Scientist: The target is a bacterial PglD N-terminal domain-containing protein: MARQLVIYGAGGFGREVLQVVRDINGARPGTWDVVGFALDEQFVSASLVQGLPVVGSVDWLARNPQVEVVIAIGAPAARCRIARRIAQEVGNRFATLVHPRAWLGQNVQVGEGSVICAGALVTTDISIASHVHVNIGATIGHDAILGDFVTLNPSVNVSGNVHLAEGVEVGTGSVLLPKVIVGEWAIVGAGAVVTREVPADATVVGAPARVIKTRSHGWQGQ

The starting nanobody, numbered sequentially, is: EVQLVESGGGLVQPGRSLTLSCAASGFTVSSYYLGWYRQAPGKQRELVAAIYRSNIIYADSVKGRFTISRDNAKNSIYLQMNSLRPEDTALYYCAAKPLFSSTGKKYWGQGTQVTVSS

The predicted pose of the binder on its target:
């Protein structure tokens, strides 16, 4: 029996997540029944997105407890806020999506609500926590640990033994050298080459990456 | 009920060693992401070392001096701190988190003070 799914977020990544689900169904017919998109009323700009309805917001999920949800919002802070609302207010299950064209090696664990996109290469002994986005073409080396709400944007290269703490956002095409630690809610700018530990709440850019900004503790909750 | 209780802190001279212990109850340490964190006065709490299954990670500032370990039979984790420096002075916390549940929360101990001074 197909599991019912709503995609929270109807922007560009929301439409990409719909494609992930359609490709999963193409590889294994009858896996998901996509009901539509959910998002807050202030963000609604159309009644249909790629032929599927915008069904409502968190209140709609409360009325449909059997429907699973995946949050297709790339920014970790926003994704975290939505995940907490859903968990606290309504309790719908979070779906985990792995594209059939992703490669996951041995001893890879993927937490609830995470999305692994096409062309991701995830090697061995890797822990991916909850609500993680591994976007197209990203690579993750052996023994890496990705905390909750991490976003790897397209074509990110995560070397072996890297630790990405909760809420880290890694910009498109960045390289993280072996054994690097990136602190909670840090931001790695696109194209950066990270050679050293990145402090929590810091933004780093460049090759080699250097801190250009540090936000106050708890900024992601604003 | 999950509890983490740190012990082993104290006042030590620079260059000496100290072992911190963290006794866990209410969960099995082997299934959790476990870490030691520290907070110096006026600073944010920072990761010192973490262990999950066979994966071990150290902050740059402590590599080669500190060793994290886990004893599954005693349901405990440890931090061996060698070659202590004044900048290691901080309140040290043990933390535990299940990784794969969207509802799992991070648990903290109450902390144990380490003071390195002559």
């Amino acid at each position: 029996m197909a599991r019912q799914l709503v995609i929270y977020g109807a922007g560009g990544f929301g439409r990409e997540v719909l494609q992930v689900v359609r490709d999963i169904n193409g590889a294994r017919p009858g896996t998901w029944d996509v009901v539509g998109f959910a998002l807050d009323e202030q963000f609604v700009s159309a009644s249909l997105v790629q032929g599927l309805p915008v069904v409502g917001s968190v209140d709609w999920l409360a009325r449909n407890p059997q429907v699973e949800v995946v949050i297709a919002i790339g920014a970790p802070a926003a994704r975290c806020r939505i995940a907490r609302r859903i968990a606290q207010e309504v309790g719908n299950r979070f779906a985990t999506l792995v594209h059939p064209r992703a490669w996951l090696g041995q001893n890879v664990q993927v937490g609830e609500g995470s999305v692994i996109c096409a062309g991701a290469l995830v090697t061995t002994d890797i822990s991916i926590a909850s609500h993680v986005h591994v976007n197209i073409g990203a690579t993750i080396g052996h023994d890496a640990i990705l905390g909750d709400f991490v976003t790897l944007n397209p074509s990110v290269n995560v070397s072996g033994n890297v630790h990405l703490a909760e809420g880290v956002e890694v910009g498109t095409g960045s390289v993280l050298l072996p054994k690097v630690i990136v602190g909670e809610w840090a931001i790695v700018g696109a194209g950066a080459v990270v050679t050293r530990e990145v402090p929590a709440d810091a933004t780093v850019v460049g090759a080699p990456a250097r801190v250009i900004k540090t936000r106050s503790h708890g900024w992601q909750g604003q | 009920e999950v509890q983490l209780v740190e012990s082993g802190g104290g006042l030590v001279q620079p260059g000496r060693s100290l072992t911190l212990s963290c006794a866990a109850s209410g969960f099995t340490v082997s299934s959790y992401y476990l870490g030691w964190y520290r907070q110096a006065p006026g600073k944010q709490r920072e990761l010192v070392a973490a262990i999950y299954r066979s994966n071990i990670i150290y902050a740059d500032s402590v590599k080669g001096r500190f060793t994290i370990s886990r004893d599954n039979a005693k349901n405990s984790i440890y931090l061996q701190m060698n070659s202590l420096r004044p900048e290691d002075t901080a309140l040290y916390y043990c933390a535990a988190k299940p990784l794969f549940s969207s509802t799992g929360k991070k648990y903290w101990g109450q902390g144990t003070q380490v003071t390195v001074s002559s």

Colleague: All structures and binding effects here are computed predictions, not measurements.

Scientist: The first trial makes the binder mutations Tyr33Leu, Arg53Gly and Leu99Asn. Tyr33 contacts target Ile145 and His163, Arg53 hydrogen-bonds to target Gln109, and Leu99 rests on target Ala129. How does recognition change?

Colleague: Predicted recognition worsens sharply, with no reliable binding pose. Losing both packing and hydrogen bonds may explain it, but no single mutation can be blamed.

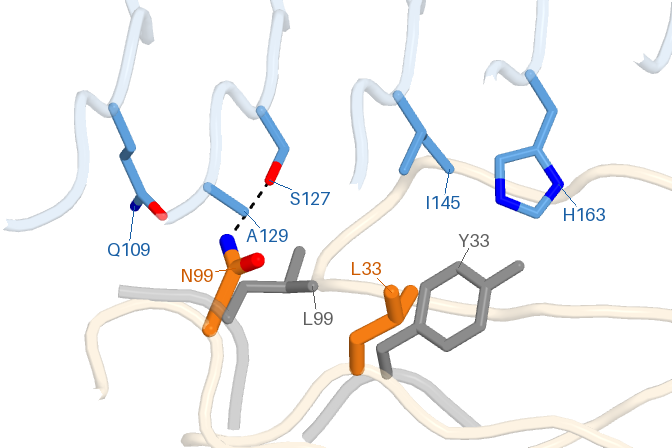
Leu99Asn and Tyr33Leu, with old side chains gray, new ones orange, and target residues including Ala129, Ile145 and His163 blue. In every panel, a dashed line is a polar contact in that particular model; the text follows the consensus of the predictions, so the two can differ.

Scientist: Binder Ser101 hydrogen-bonds through its backbone to target Ser130. How does Ser101Asn compare with the baseline, still the starting design?

Colleague: It falls far short in predicted affinity. That bond survives, but neighbouring Phe100 loses its backbone bond to target Glu112, and some framework contacts disappear, suggesting that the binder shifts.

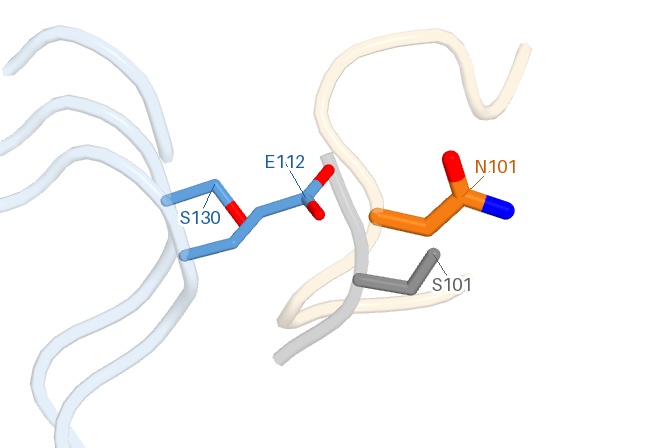
Ser101Asn beside target Glu112 and Ser130.

Scientist: Binder Tyr52 lies against target Ser127. What is the effect of Tyr52Asn?

Colleague: Negative, strongly so in the prediction. No convincing complex emerges; a small polar side chain probably cannot supply the packing needed here.

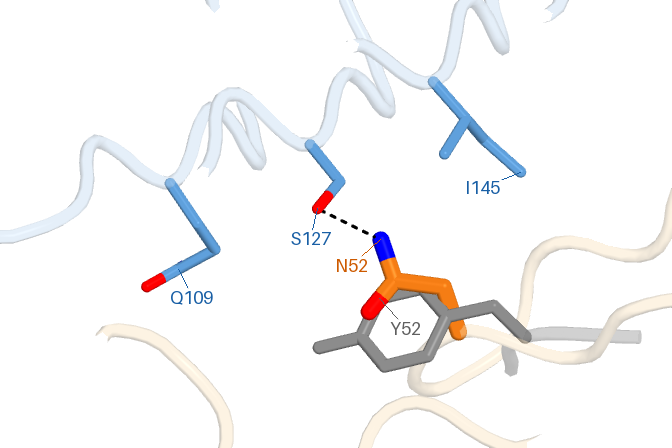
Tyr52Asn with target Gln109, Ser127 and Ile145.

Scientist: Would Tyr33Val, Asn55Ser and Ile57Arg be a step backward? On the target, the tyrosine touches Ile145 and His163, the asparagine Asp143 and Ile145, and the isoleucine His163 and Ile181.

Colleague: Yes, predicted binding worsens greatly, and the placement becomes uncertain. Shortening two side chains while adding a charge may disrupt packing around the target's isoleucines.

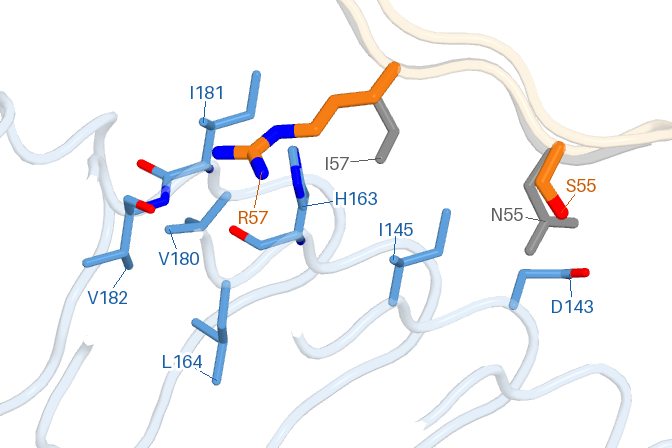
Ile57Arg and Asn55Ser, laid onto the earlier pose, near target Asp143, Ile145, His163 and Ile181.

Scientist: Do Asn55Tyr, Tyr58Lys and Phe100Tyr hurt binding? Asn55 bonds to target Asp143's backbone, Tyr58 grazes target Ile181, and Phe100 sits against target Gln109, Gly111, Ser127 and Ile128.

Colleague: Yes, they hurt predicted binding badly. Without a dependable pose, the contacts cannot say which mutation is responsible.

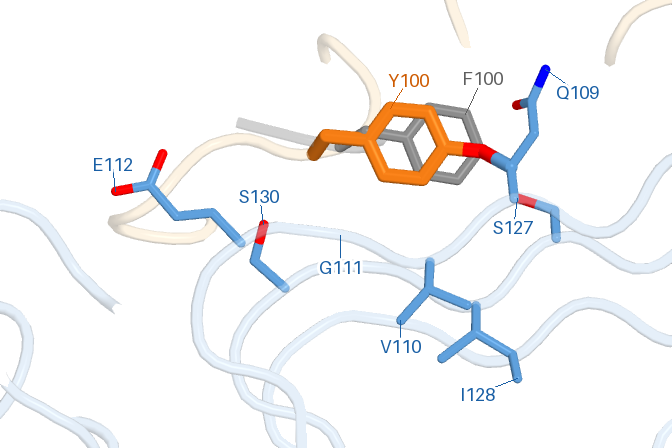
Phe100Tyr among target Gln109, Gly111, Ser127 and Ile128.

Scientist: Would Tyr52Phe, Ile57Leu and Leu99Ile mature affinity? The original residues meet target Ser127, His163 with Ile181, and Ala129, respectively.

Colleague: No, computed affinity erodes severely, leaving no trustworthy pose. Each swap is chemically conservative, so side-chain shape may matter alongside hydrophobicity.

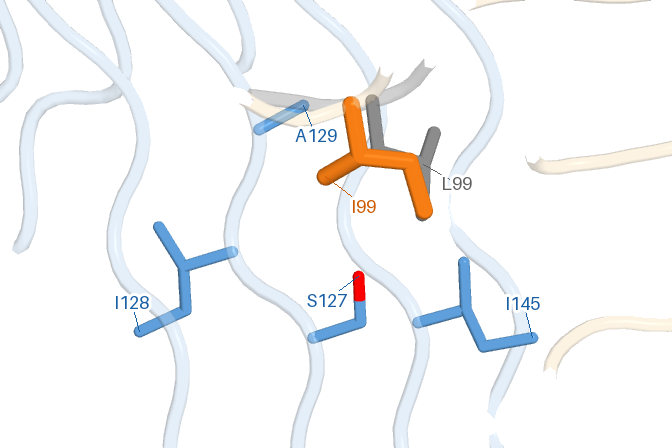
Leu99Ile near target Ser127, Ile128, Ala129 and Ile145.

Scientist: How does Phe100Asn alter recognition? It removes the ring lying against target Gln109, Gly111, Ser127 and Ile128.

Colleague: Modelled recognition becomes far worse, and the binder has no clear placement. Asparagine probably cannot replace that broad nonpolar surface.

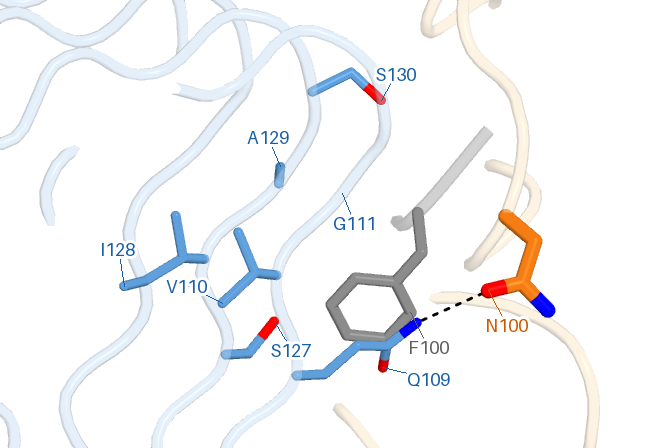
Phe100Asn with target Gln109, Gly111, Ser127 and Ile128.

Scientist: How does Ser101Ile compare with the baseline, where the serine's backbone bonds to target Ser130?

Colleague: It outperforms the baseline in predicted affinity and is carried forward. The backbone bond remains, while binder Ser102 trades a hydrogen bond to target Glu112 for one to His131. Unlike asparagine, isoleucine branches close to the backbone, which may settle this CDR3 loop favourably.

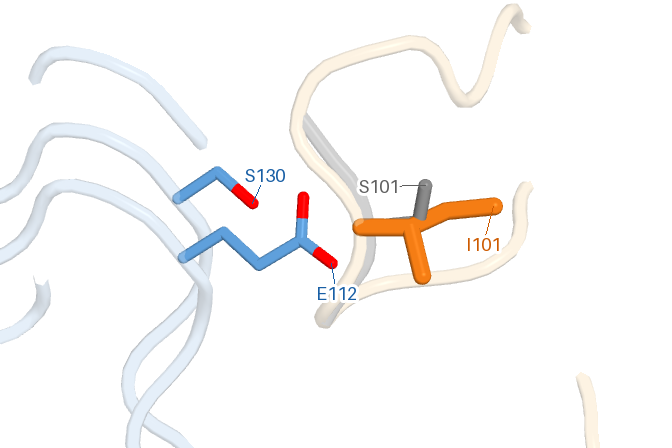
Ser101Ile beside target Glu112 and Ser130.

Scientist: Binder Leu99 rests on target Ala129. What is the effect of Leu99Phe?

Colleague: Negative, by prediction. The ring additionally reaches target Ser127, Ile128 and Ile145. However, binder Tyr33 loses target Ile145, binder Leu47 loses target Ile181, and binder Phe100 loses its backbone bond to target Glu112. The added bulk may displace other contacts.

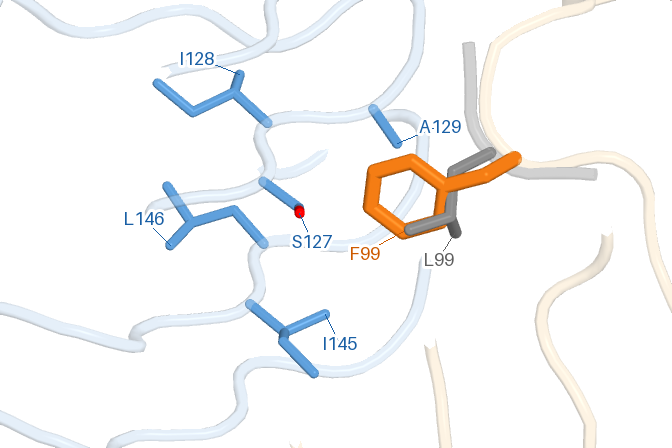
Leu99Phe among target Ser127, Ile128, Ala129 and Ile145.

Scientist: Would Ile57Ala, Leu99Phe and Ile101Val together be a step backward? The outgoing residues contact target His163 with Ile181, Ala129, and Ser130, respectively.

Colleague: No, a predicted step forward, and all three enter the baseline. Ala57 keeps both partners, Phe99 again reaches further, and Val101 makes only light contact. Binder Arg53 gains hydrogen bonds to target Asn107 and Ser127, although binder Phe100 loses some contacts. Since Leu99Phe alone is unfavourable, one or both smaller residues may help accommodate its ring.

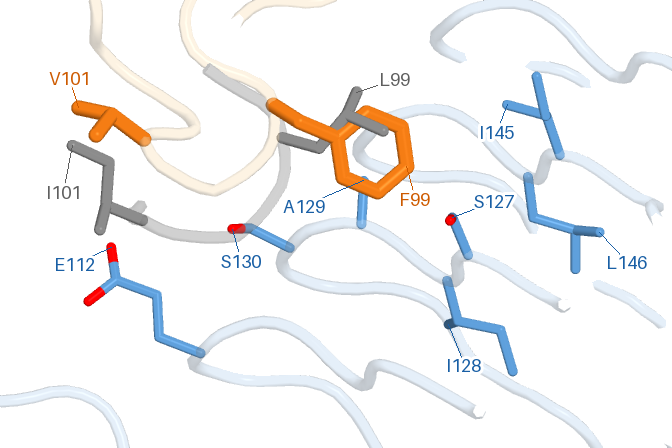
Leu99Phe and Ile101Val with target Glu112, Ala129, Ser130 and Ile145.

Scientist: Binder Arg53 now hydrogen-bonds to target Gln109, Ser127 and the backbones of Asn107 and Ile126. Does Arg53Thr hurt binding?

Colleague: Yes, it hurts predicted binding. Threonine only brushes target Ser127 and is probably too short to replace arginine's network of bonds.

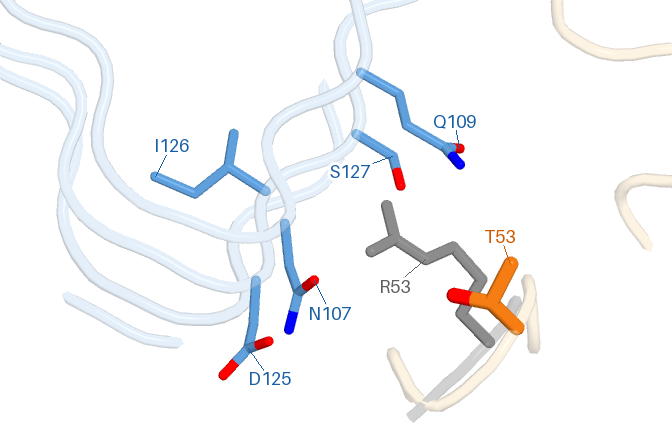
Arg53Thr near target Asn107, Gln109, Ile126 and Ser127.

Scientist: Would Ala50Thr, Ala59Phe and Phe99Arg mature affinity? Ala50 skims target His163, Ala59 skims target Ile181 and Glu197, and Phe99 covers target Ser127 through Ala129, plus Ile145.

Colleague: No, expected affinity drops steeply, with no credible pose. Placing a charge on a largely nonpolar patch could be costly, as could enlarging either alanine.

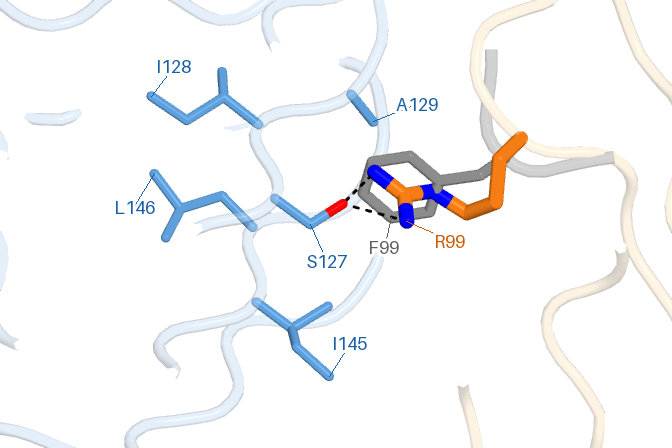
Phe99Arg with target Ser127, Ile128, Ala129 and Ile145.

Scientist: How do Tyr52Ile, Ala57Arg and Phe100Tyr alter recognition? Tyr52 touches target Ser127, Ala57 target His163 and Ile181, and Phe100 target Gln109 through Gly111.

Colleague: Predicted recognition worsens. Ile52 adds target Ile145, Arg57 bonds to target Asn161 but leaves Ile181, and Tyr100 bonds to target Ser127. Binder Arg53 loses its bond to target Gln109. With so many gains, the contacts do not readily explain the decline.

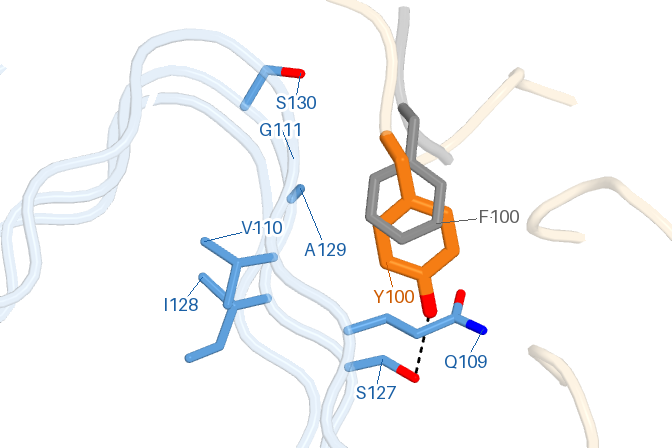
Phe100Tyr beside target Gln109, Gly111, Ser127 and Ile128.

Scientist: How does combining Asn55His, Tyr58Trp and Phe100His compare with the baseline? Asn55 bonds to the backbones of target Asp143 and Ala144, Tyr58 grazes target Ile181, and Phe100 covers target Gln109 through Gly111.

Colleague: It falls short in predicted affinity. His55 keeps the Asp143 bond but loses the other, Trp58 remains peripheral, and His100 loses the ring's packing. Either loss could contribute.

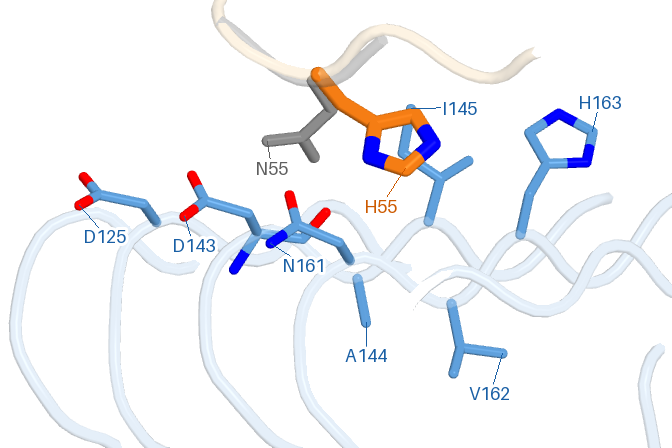
Asn55His near target Asp143, Ala144, Ile145 and His163.

Scientist: What does Tyr52Ile do alone, replacing the ring against target Ser127?

Colleague: Positive for predicted binding, so it joins the baseline. Ile52 touches both target Ser127 and Ile145. Binder Asn55 exchanges its bond to target Asp143's backbone for bonds to that residue's side chain, Ser127 and the Asp125 backbone. A compact hydrophobe may preserve packing while freeing its neighbour. The earlier decline with Tyr52Ile therefore points to Ala57Arg, Phe100Tyr or both.

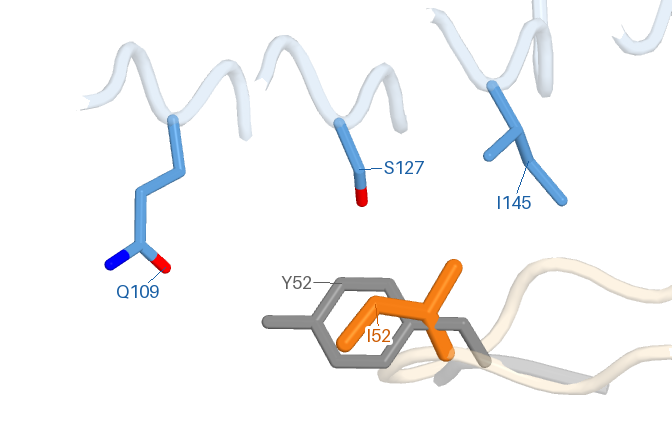
Tyr52Ile with target Gln109, Ser127 and Ile145.

Scientist: Binder Ile56 scarcely reaches target Ile145 and Asn161. Would Ile56Trp be a step backward?

Colleague: No, more like standing still in predicted binding, so Ile56 stays. Tryptophan only grazes target Ile145, suggesting this position contributes little.

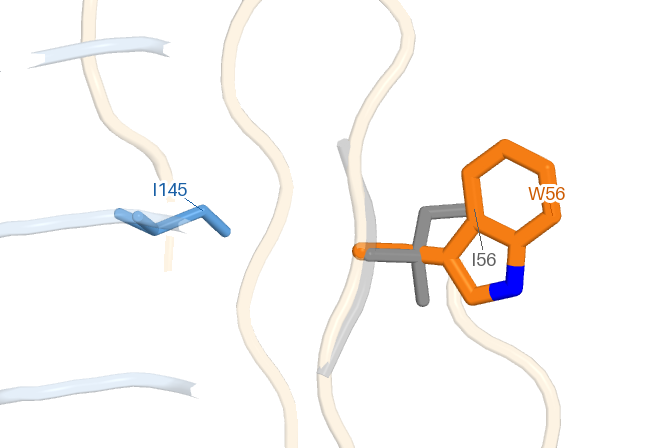
Ile56Trp beside target Ile145.

Scientist: Which design is best overall?

Colleague: The one carrying Tyr52Ile, Ile57Ala, Leu99Phe and Ser101Val relative to the start, with far better predicted binding: EVQLVESGGGLVQPGRSLTLSCAASGFTVSSYYLGWYRQAPGKQRELVAAIIRSNIAYADSVKGRFTISRDNAKNSIYLQMNSLRPEDTALYYCAAKPFFVSTGKKYWGQGTQVTVSS

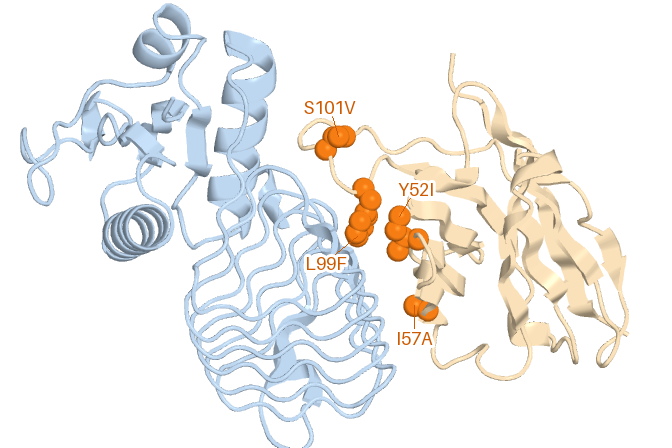
The final complex, with the target pale blue, the binder pale orange and side chains differing from the start as orange spheres.

Scientist: What does this target want from a binder?

Colleague: The predictions favour nonpolar packing surrounded by hydrogen bonds. Binder Tyr33, Ile52 and Phe99 gather around target Ile145, while binder Phe100 covers target Gln109, Gly111, Ser127 and Ile128. A long donor, Arg53, and a compact amide, Asn55, supply the binder's CDR2 hydrogen bonds. Binder Ser102 bonds to target His131, and binder Lys97 and Lys106 form salt bridges with target acids, though no trial tests those three.

They also favour a branched hydrophobe at binder position 101, and Phe99 only in the company of the smaller Ala57 and Val101. They argue against asparagine at 52, 100 or 101, and against shortening Arg53 to threonine. Arginine at 57 or 99 is suspect, but appears only in combinations. Extra contacts alone do not ensure better predicted binding.